# Nanobody variants against a Prevotella helicase-associated domain-containing protein

Target, the helicase-associated domain-containing protein from Prevotella (possibly a single domain of it): MAEKKSRAEAWQDKYDALCAYVKVHRQFPDKKKEESRGLLNWWKYNKKRIKQGKMDQRRIEMLQKLSDMRDEAYIKF

Starting nanobody (VHH), numbered sequentially like the target: QVQLQESGGGLVQAGGSLRLSCAVSGITASDYTMYWYRQAPGKQRELVAIILKDGTTLYADSAKGRFTISRDNTKNTVYLQMDNLKPEDTAVYYCNAERAGVDYWGQGTQVTVSS

Structure prediction before any mutation:
């Protein structure tokens, strides 16, 4: 029987994909490029959830570490 | 016990090709983000290529257009096809599996490209 991806697994997959992107490019995806816009939208969604108090501390720390991997010249959000 | 075993390295003339293999045991490679890194003597280890759990691939600028990462889930093996090799590609190549801050490394395989 084929396994269905849980919401937790889906979140981790997006985290890992954005993490890999930043390891290669040292910046978040450009909103003008369709092939990577989904990862940027995912990041923005998570930031919104943090502001709303709807995210656990472990994930907040993971997102902070991901953000810190960027070169400072590219941190705009 | 988790093991990543690289193979396929060797001596090749510039312009040639090699295919590296990373045989994975103890974990399922498709559950991890799989990386190839390389380290030349006297240099820092650098990223070469990435394959994500869903099969999406990413490449460092030095590898784009020449190297291809792939995964064969039936063999639990990750590959790096290296074409149009240059002396600058000479390094020890390492396979790495990472998920949620946990990672595993292979021992590396030497690639030497002669001019």
């Amino acid at each position: 029987m084929a396994e269905k991806k849980s919401r937790a697994e889906a979140w981790q997959d997006k985290y890992d994909a954005l993490c890999a992107y930043v390891k290669v490019h040292r910046q978040f995806p450009d909103k003008k490029k369709e092939e990577s816009r989904g990862l940027l939208n995912w990041w923005k969604y998570n930031k919104k959830r943090i502001k709303q108090g709807k995210m656990d501390q472990r994930r907040i720390e993971m997102l902070q570490k991901l953000s810190d991997m960027r070169d400072e010249a590219y941190i705009k959000f | 016990q988790v093991q990543l075993q690289e193979s396929g390295g060797g001596l090749v003339q510039a312009g040639g090709s090699l295919r590296l293999s990373c045989a994975v045991s103890g974990i399922t490679a498709s559950d991890y983000t799989m990386y190839w890194y390389r380290q030349a003597p006297g240099k820092q280890r650098e990223l070469v290529a990435i394959i994500l759990k869903d099969g999406t691939t990413l490449y460092a600028d030095s590898a784009k257009g020449r190297f291809t990462i792939s995964r064969d889930n039936t063999k639990n093996t990750v590959y790096l096809q290296m074409d149009n090799l240059k002396p600058e590609d000479t390094a020890v190549y390492y396979c790495n599996a990472e998920r949620a801050g946990v990672d595993y490394w292979g021992q590396g395989t030497q690639v030497t490209v002669s001019s």

All structures and all gains or losses in binding described here were computed, not measured.

## 1. K53Q

The K53Q change was predicted to help binding. In the binder's CDR2, K53 had formed a salt bridge with target D13, whereas the neutral glutamine hydrogen-bonded to target K5. Binder R99, in CDR3, now bridged to target D13 and D16 and lay against Q12, which may have more than repaid the lost lysine. This variant became the working design.

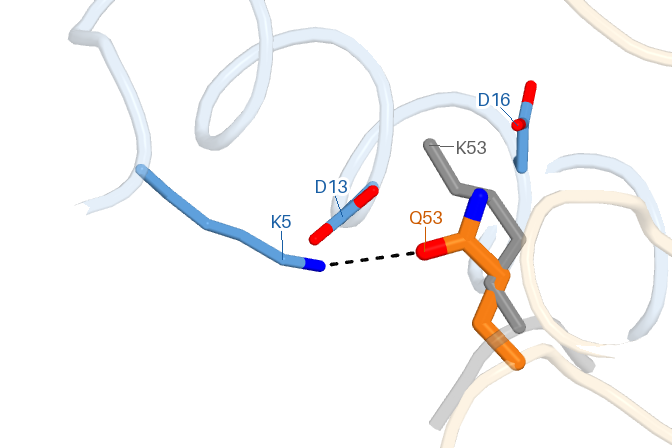
K53Q with target K5, D13 and D16, showing the old side chain in gray, the new one in orange and target residues in blue. Each close-up shows one of several predicted models, with close polar atoms joined by dashes; the text goes by what most predictions agree on, which may be fewer bonds.

## 2. T33H+I50M+L52Y

T33H+I50M+L52Y was computed to be highly unfavorable for binding. Binder T33 in CDR1 had grazed target D16, while in CDR2, I50 had rested on target A20 and V24, and L52 on A17. The variant could not be placed reliably on the target. Larger or longer side chains may have crowded this close-fitting helical surface, though no single edit could be blamed.

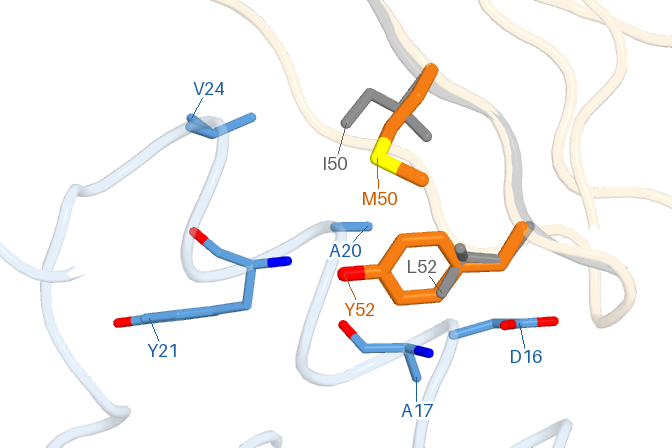
L52Y and I50M laid onto the earlier design's pose, with target D16, A17, A20, Y21 and V24.

## 3. D31R+T56S

D31R+T56S strengthened predicted binding to the target. Binder D31 in CDR1 had made no lasting contact, but arginine reversed its charge and reached target E9 in a salt bridge. CDR2 position 56 stayed out of steady contact, and binder A100 lost its packing against target Q12. The new charge pair was the likelier source of the gain, although the edits were not tested separately. Both were carried forward.

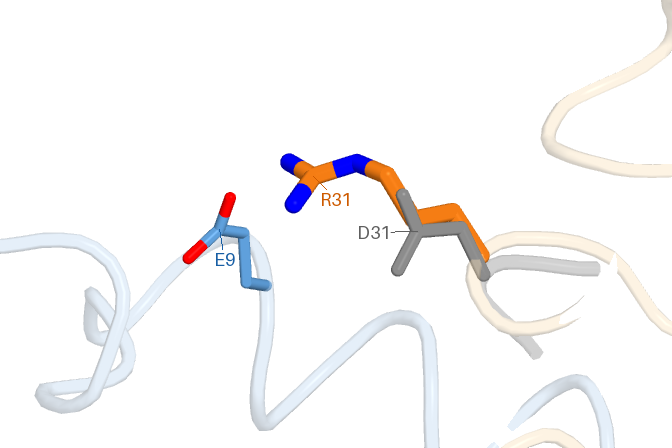
D31R with target E9.

## 4. Y35R+L52G

Checked in silico, Y35R+L52G looked like a major downgrade. Binder Y35 in CDR1 had hydrogen-bonded to target K23 and lain against it, and L52 had covered target A17. No dependable binding mode emerged. Arginine would put a positive charge beside the lysine, and glycine would strip away a hydrophobic contact, so either could have contributed.

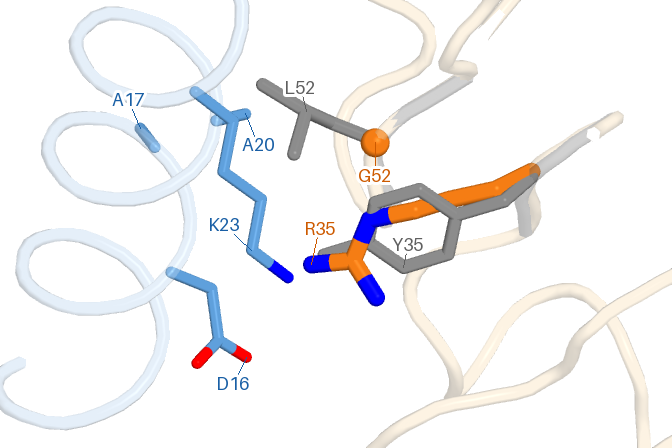
Y35R and L52G laid onto the earlier design's pose, with target D16, A17, A20 and K23.

## 5. L52I+R99W

Given L52I+R99W, the variant was expected to fall far short of the working design in binding the target. Its placement was uncertain. Tryptophan could not reproduce the salt bridges from binder R99 to target D13 and D16, and isoleucine moved a branch closer to the backbone where L52 had met target A17. The two effects could not be separated.

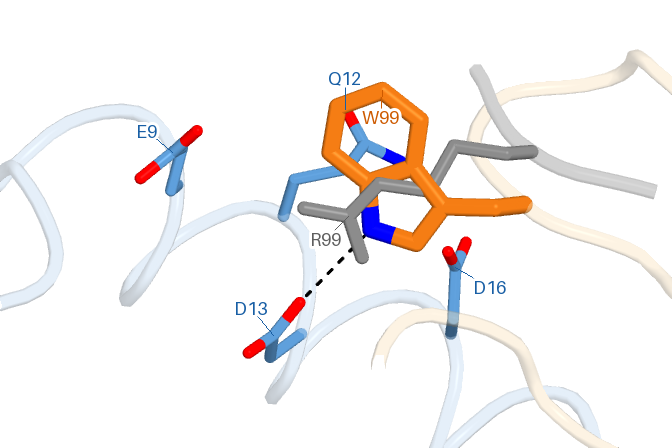
R99W with target E9, Q12, D13 and D16.

## 6. Q53W+L58N+Y59R

With Q53W+L58N+Y59R, all in CDR2, the binder was predicted to bind more weakly than the working design. W53 lay against target D13, which Q53 had by then only skimmed. N58 met target A20 and V24, where leucine had met A20, and position 59 remained marginal to V24. Binder L52 also gained contact with target D16 and A20. The added contacts did not explain the decline, though a polar amide may have suited the nonpolar A20 and V24 poorly.

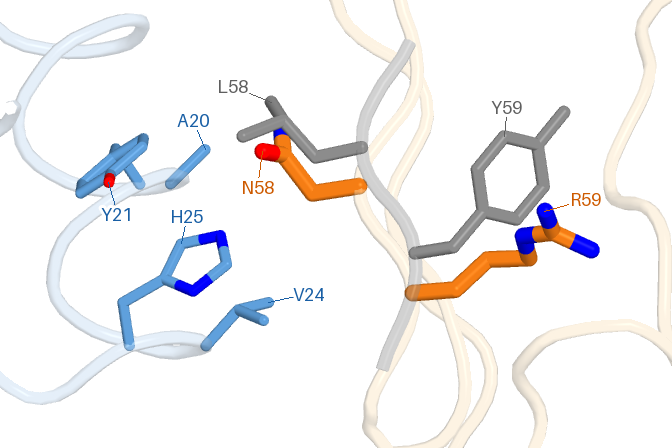
L58N and Y59R with target A20, Y21, V24 and H25.

## 7. R99Y+A100V

The R99Y+A100V change in CDR3 was predicted to hurt binding badly. Binder R99 had paired with target D13 and D16, and A100 had sat at the edge of target Q12. The variant found no convincing position on the target. Losing the charge pairs while adding a branched neighbor may have unsettled the loop, but neither edit was isolated.

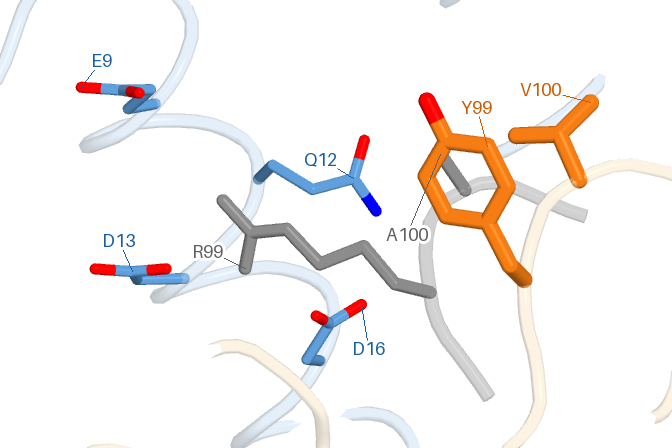
R99Y and A100V laid onto the earlier design's pose, with target E9, Q12, D13 and D16.

## 8. G101L

G101L came out as strongly unfavorable in the calculation. Binder G101 in CDR3 had no steady target contact, yet leucine there left the complex without a reliable arrangement. Lost contacts could not account for this. Glycine permits backbone angles that other residues resist, so the loop may have needed that freedom, or simply lacked room for leucine.

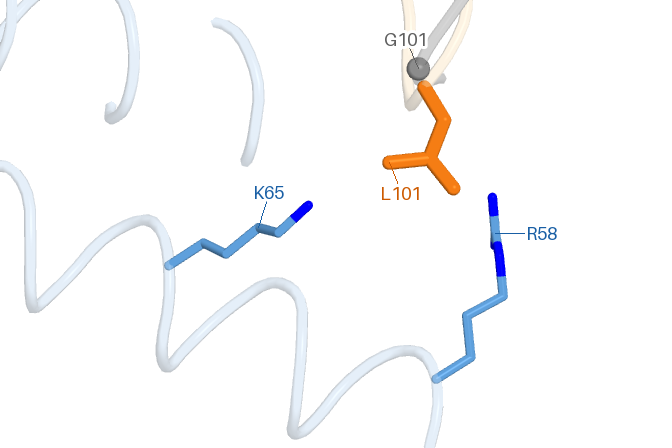
G101L with target R58 and K65.

## 9. A100G

A100G weakened modelled binding to the target. Binder A100 had only brushed target Q12, and glycine made similarly faint contact with Q12 and D16. The contacts offered little explanation, but removing the methyl group may have made CDR3 more flexible and costlier to order.

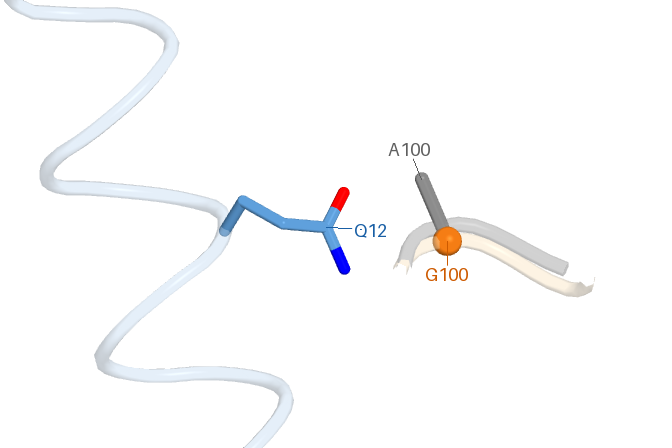
A100G with target Q12.

## 10. L58I+Y59K

In silico, L58I+Y59K looked like a substantial step down. Binder L58 had rested on target A20, and isoleucine touched both A20 and V24. K59, like the tyrosine before it, scarcely reached V24. Nothing in these contacts explained so large a drop, although isoleucine's branching near the backbone might have altered how CDR2 sat on the helix.

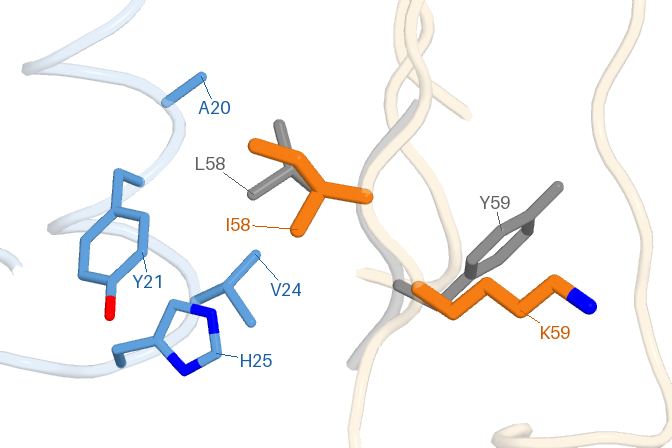
L58I and Y59K with target A20, Y21, V24 and H25.

## 11. L58V

Given L58V, the variant was expected to trail the working design by a wide margin. The shorter valine touched target V24 but gave up leucine's contact with A20. This single edit showed that binder position 58 was sensitive. Since the variants carrying asparagine and isoleucine had also declined while retaining A20, leucine's particular shape probably mattered more than that contact alone.

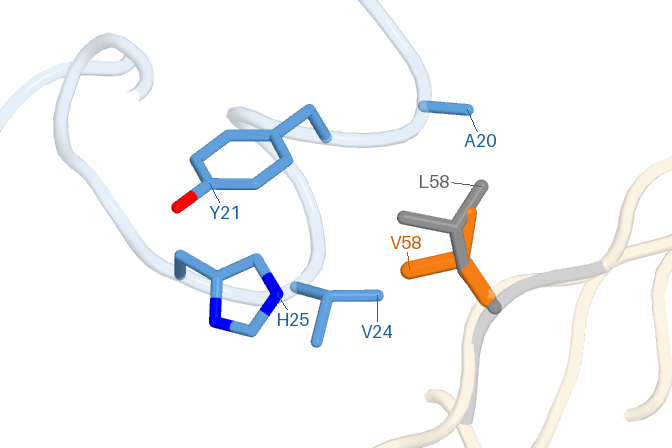
L58V with target A20, Y21, V24 and H25.

## 12. A100N

With A100N, the binder was computed to bind less strongly than the working design. Asparagine made fuller contact with target Q12 than alanine had, so the contacts did not explain the loss. Together with the glycine result, this suggested that alanine's small nonpolar side chain suited this part of CDR3.

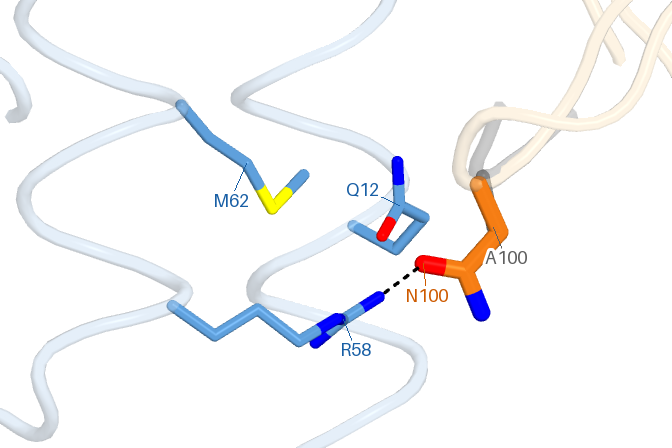
A100N with target Q12, R58 and M62.

## 13. T33A

The T33A change was predicted to improve binding. Both threonine and alanine at this CDR1 position only grazed target D16, and the gains appeared elsewhere. Binder Q53 settled against target D13, R99 hydrogen-bonded to target Q12, and A100 regained its packing with Q12. Trimming the side chain may have let the neighboring loops seat more closely. T33A joined the working design.

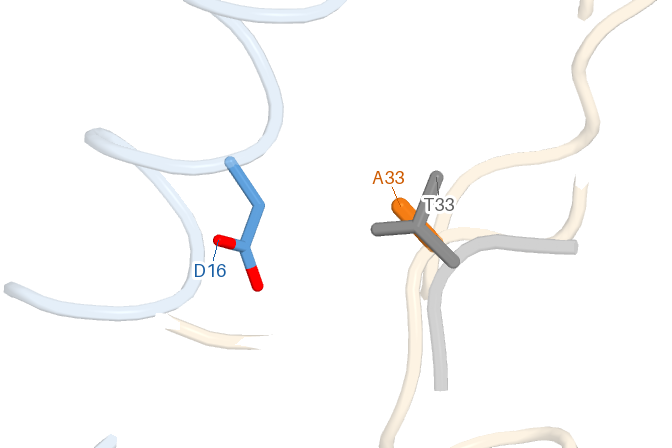
T33A with target D16.

## 14. E98K

E98K was computed to be very unfavorable for binding. Binder E98 in CDR3 had formed a salt bridge with target K23, and after the charge reversal no trustworthy complex was obtained. Replacing an attractive pair with two nearby lysines was the likely cause, suggesting that K23 favored an acidic partner.

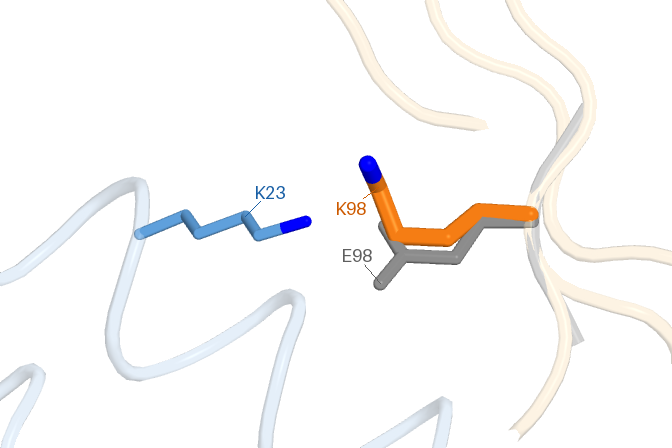
E98K laid onto the earlier design's pose, with target K23.

## 15. Y35D+Q53Y+Y59L

Y35D+Q53Y+Y59L sharply weakened predicted binding. Binder Y35 had engaged target K23, Q53 had lain against target D13 and hydrogen-bonded to D16, and Y59 had been peripheral to target V24. The variant's position could not be resolved. Aspartate could in principle pair with K23, while a bulky ring at 53 might disrupt the fit at D13 and D16, but the combination concealed each edit's effect.

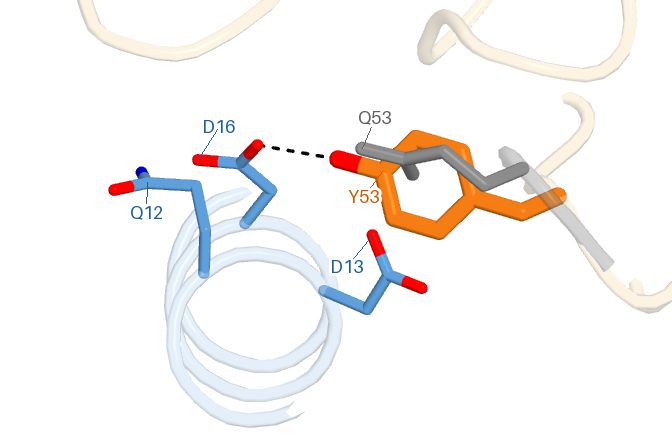
Q53Y with target Q12, D13 and D16.

## 16. I50M

Checked computationally, I50M looked like a severe downgrade. Binder I50 had sat against target A20, and methionine left no well-defined binding mode. Both side chains are hydrophobic, so the compact, branched isoleucine probably fitted in a way the longer, more flexible methionine could not. This edit alone might have been enough to undermine variant 2.

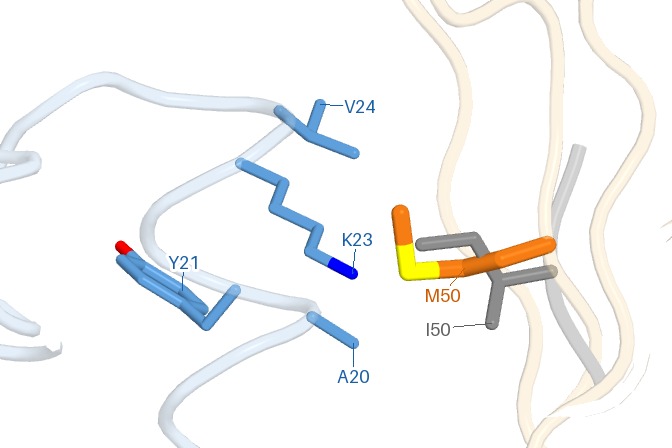
I50M with target A20, Y21, K23 and V24.

## 17. Q53T+R99L

Given Q53T+R99L, the variant was expected to bind far less well than the working design, and its placement was unreliable. Binder Q53 and R99 had both engaged target D13 and D16, with R99 also hydrogen-bonding to Q12. Threonine has less reach than glutamine and leucine has no polar group, so the pair may have left this acidic patch without adequate partners.

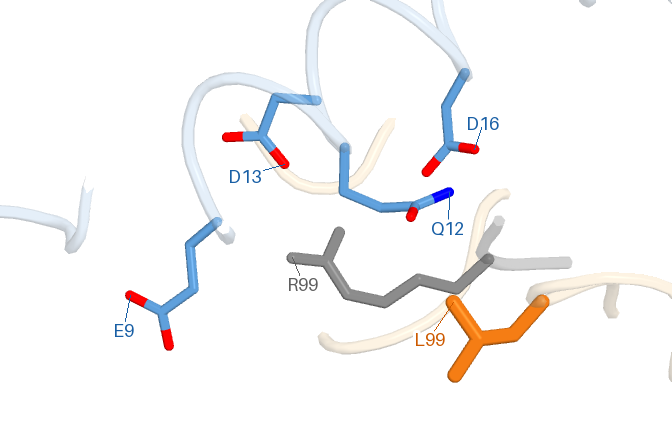
R99L with target E9, Q12, D13 and D16.

## 18. Y35D+Y59K+R99Y

With Y35D+Y59K+R99Y, the binder was predicted to bind more strongly than the working design. Its pose shifted, and D35 formed a salt bridge with target K23 in place of tyrosine's hydrogen bond and packing. K59 remained marginal to target V24, and Y99 kept none of arginine's contacts.

Binder E98 let go of target K23, and A100 lost its contacts with target Q12 and D16. CDR1 took over there: Y32 lay against Q12, and A33 met D16 and hydrogen-bonded to it through the backbone. Each edit had previously appeared in a much poorer variant, so the gain probably depended on their context and the new pose. All three were carried forward.

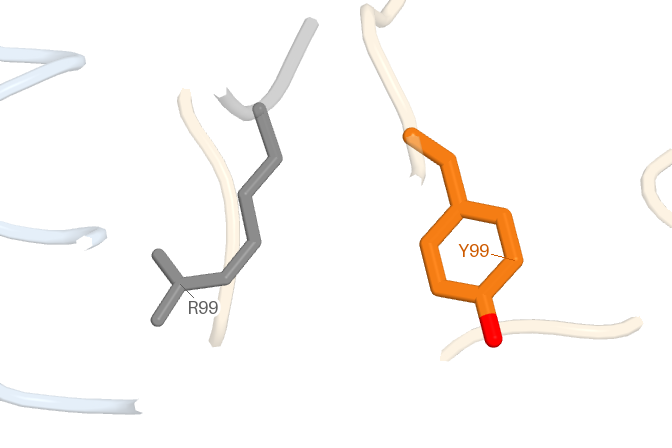
R99Y with the old binder laid onto the new pose, where no target residue lies close enough to be drawn.

## 19. Y32N+L52M

The Y32N+L52M change was predicted to hurt binding greatly. Binder Y32 had lain against target Q12, whereas the smaller asparagine only skimmed Q12 and D16. M52 retained leucine's contacts with target D16 and A17 and added A20. Losing the aromatic surface was a plausible cause, but methionine may also have fitted less well.

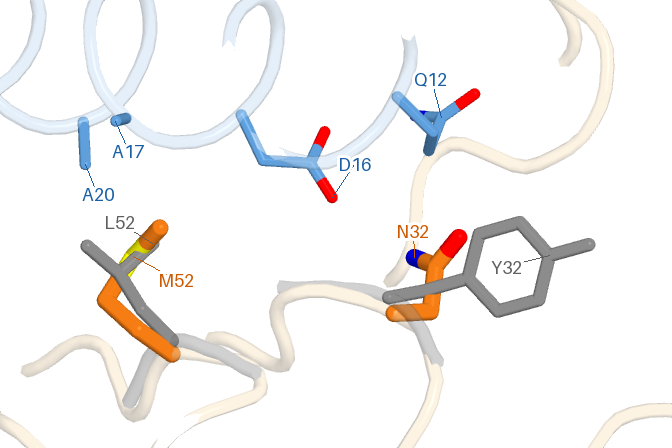
L52M and Y32N with target Q12, D16, A17 and A20.

## The final design and the target's preferences

Variant 18 was the best overall, with a confidently modelled interface and far better predicted binding than the start. It carried D31R+T33A+Y35D+K53Q+T56S+Y59K+R99Y.

Final sequence: QVQLQESGGGLVQAGGSLRLSCAVSGITASRYAMDWYRQAPGKQRELVAIILQDGSTLKADSAKGRFTISRDNTKNTVYLQMDNLKPEDTAVYYCNAEYAGVDYWGQGTQVTVSS

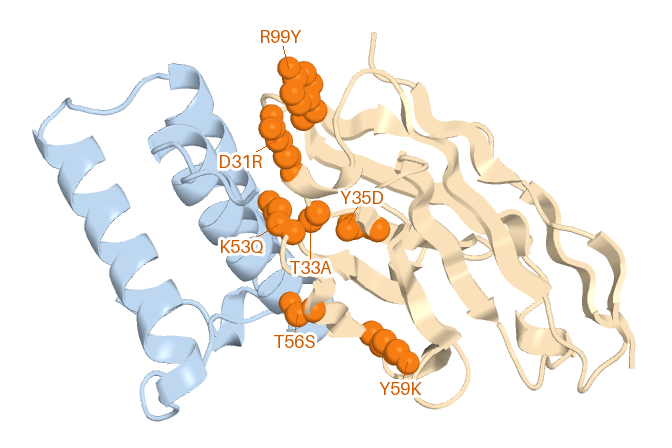
The final complex, with the target in pale blue, the binder in pale orange and side chains that differ from the start as orange spheres.

The predictions favored a closely fitted hydrophobic center on the target's helical face. Binder L52 covered target D16 and A17, I50 met A20 and K23, L58 met A20 and V24, and framework L47 met K23 and V24. Shape appeared to matter, since even I50M and L58V were costly, and every variant that altered L52 did much worse, though always alongside other edits.

Around that center, they favored complementary charges: binder R31 opposite target E9, D35 opposite K23, and E98 and D103 opposite K65, with E98 also hydrogen-bonding to target Y15. Target Q12, D13 and D16 were served by an aromatic Y32, a small A33 with its backbone available for hydrogen bonding, and a neutral, polar Q53. Arginine at binder position 99 had engaged that patch in the earlier pose but was dispensable after the shift.

The predictions argued against positive charge facing target K23, against reshaping the hydrophobic center, and, at least in the earlier pose, against replacing binder A100 or G101. Additional contacts alone were no reliable sign of better predicted binding.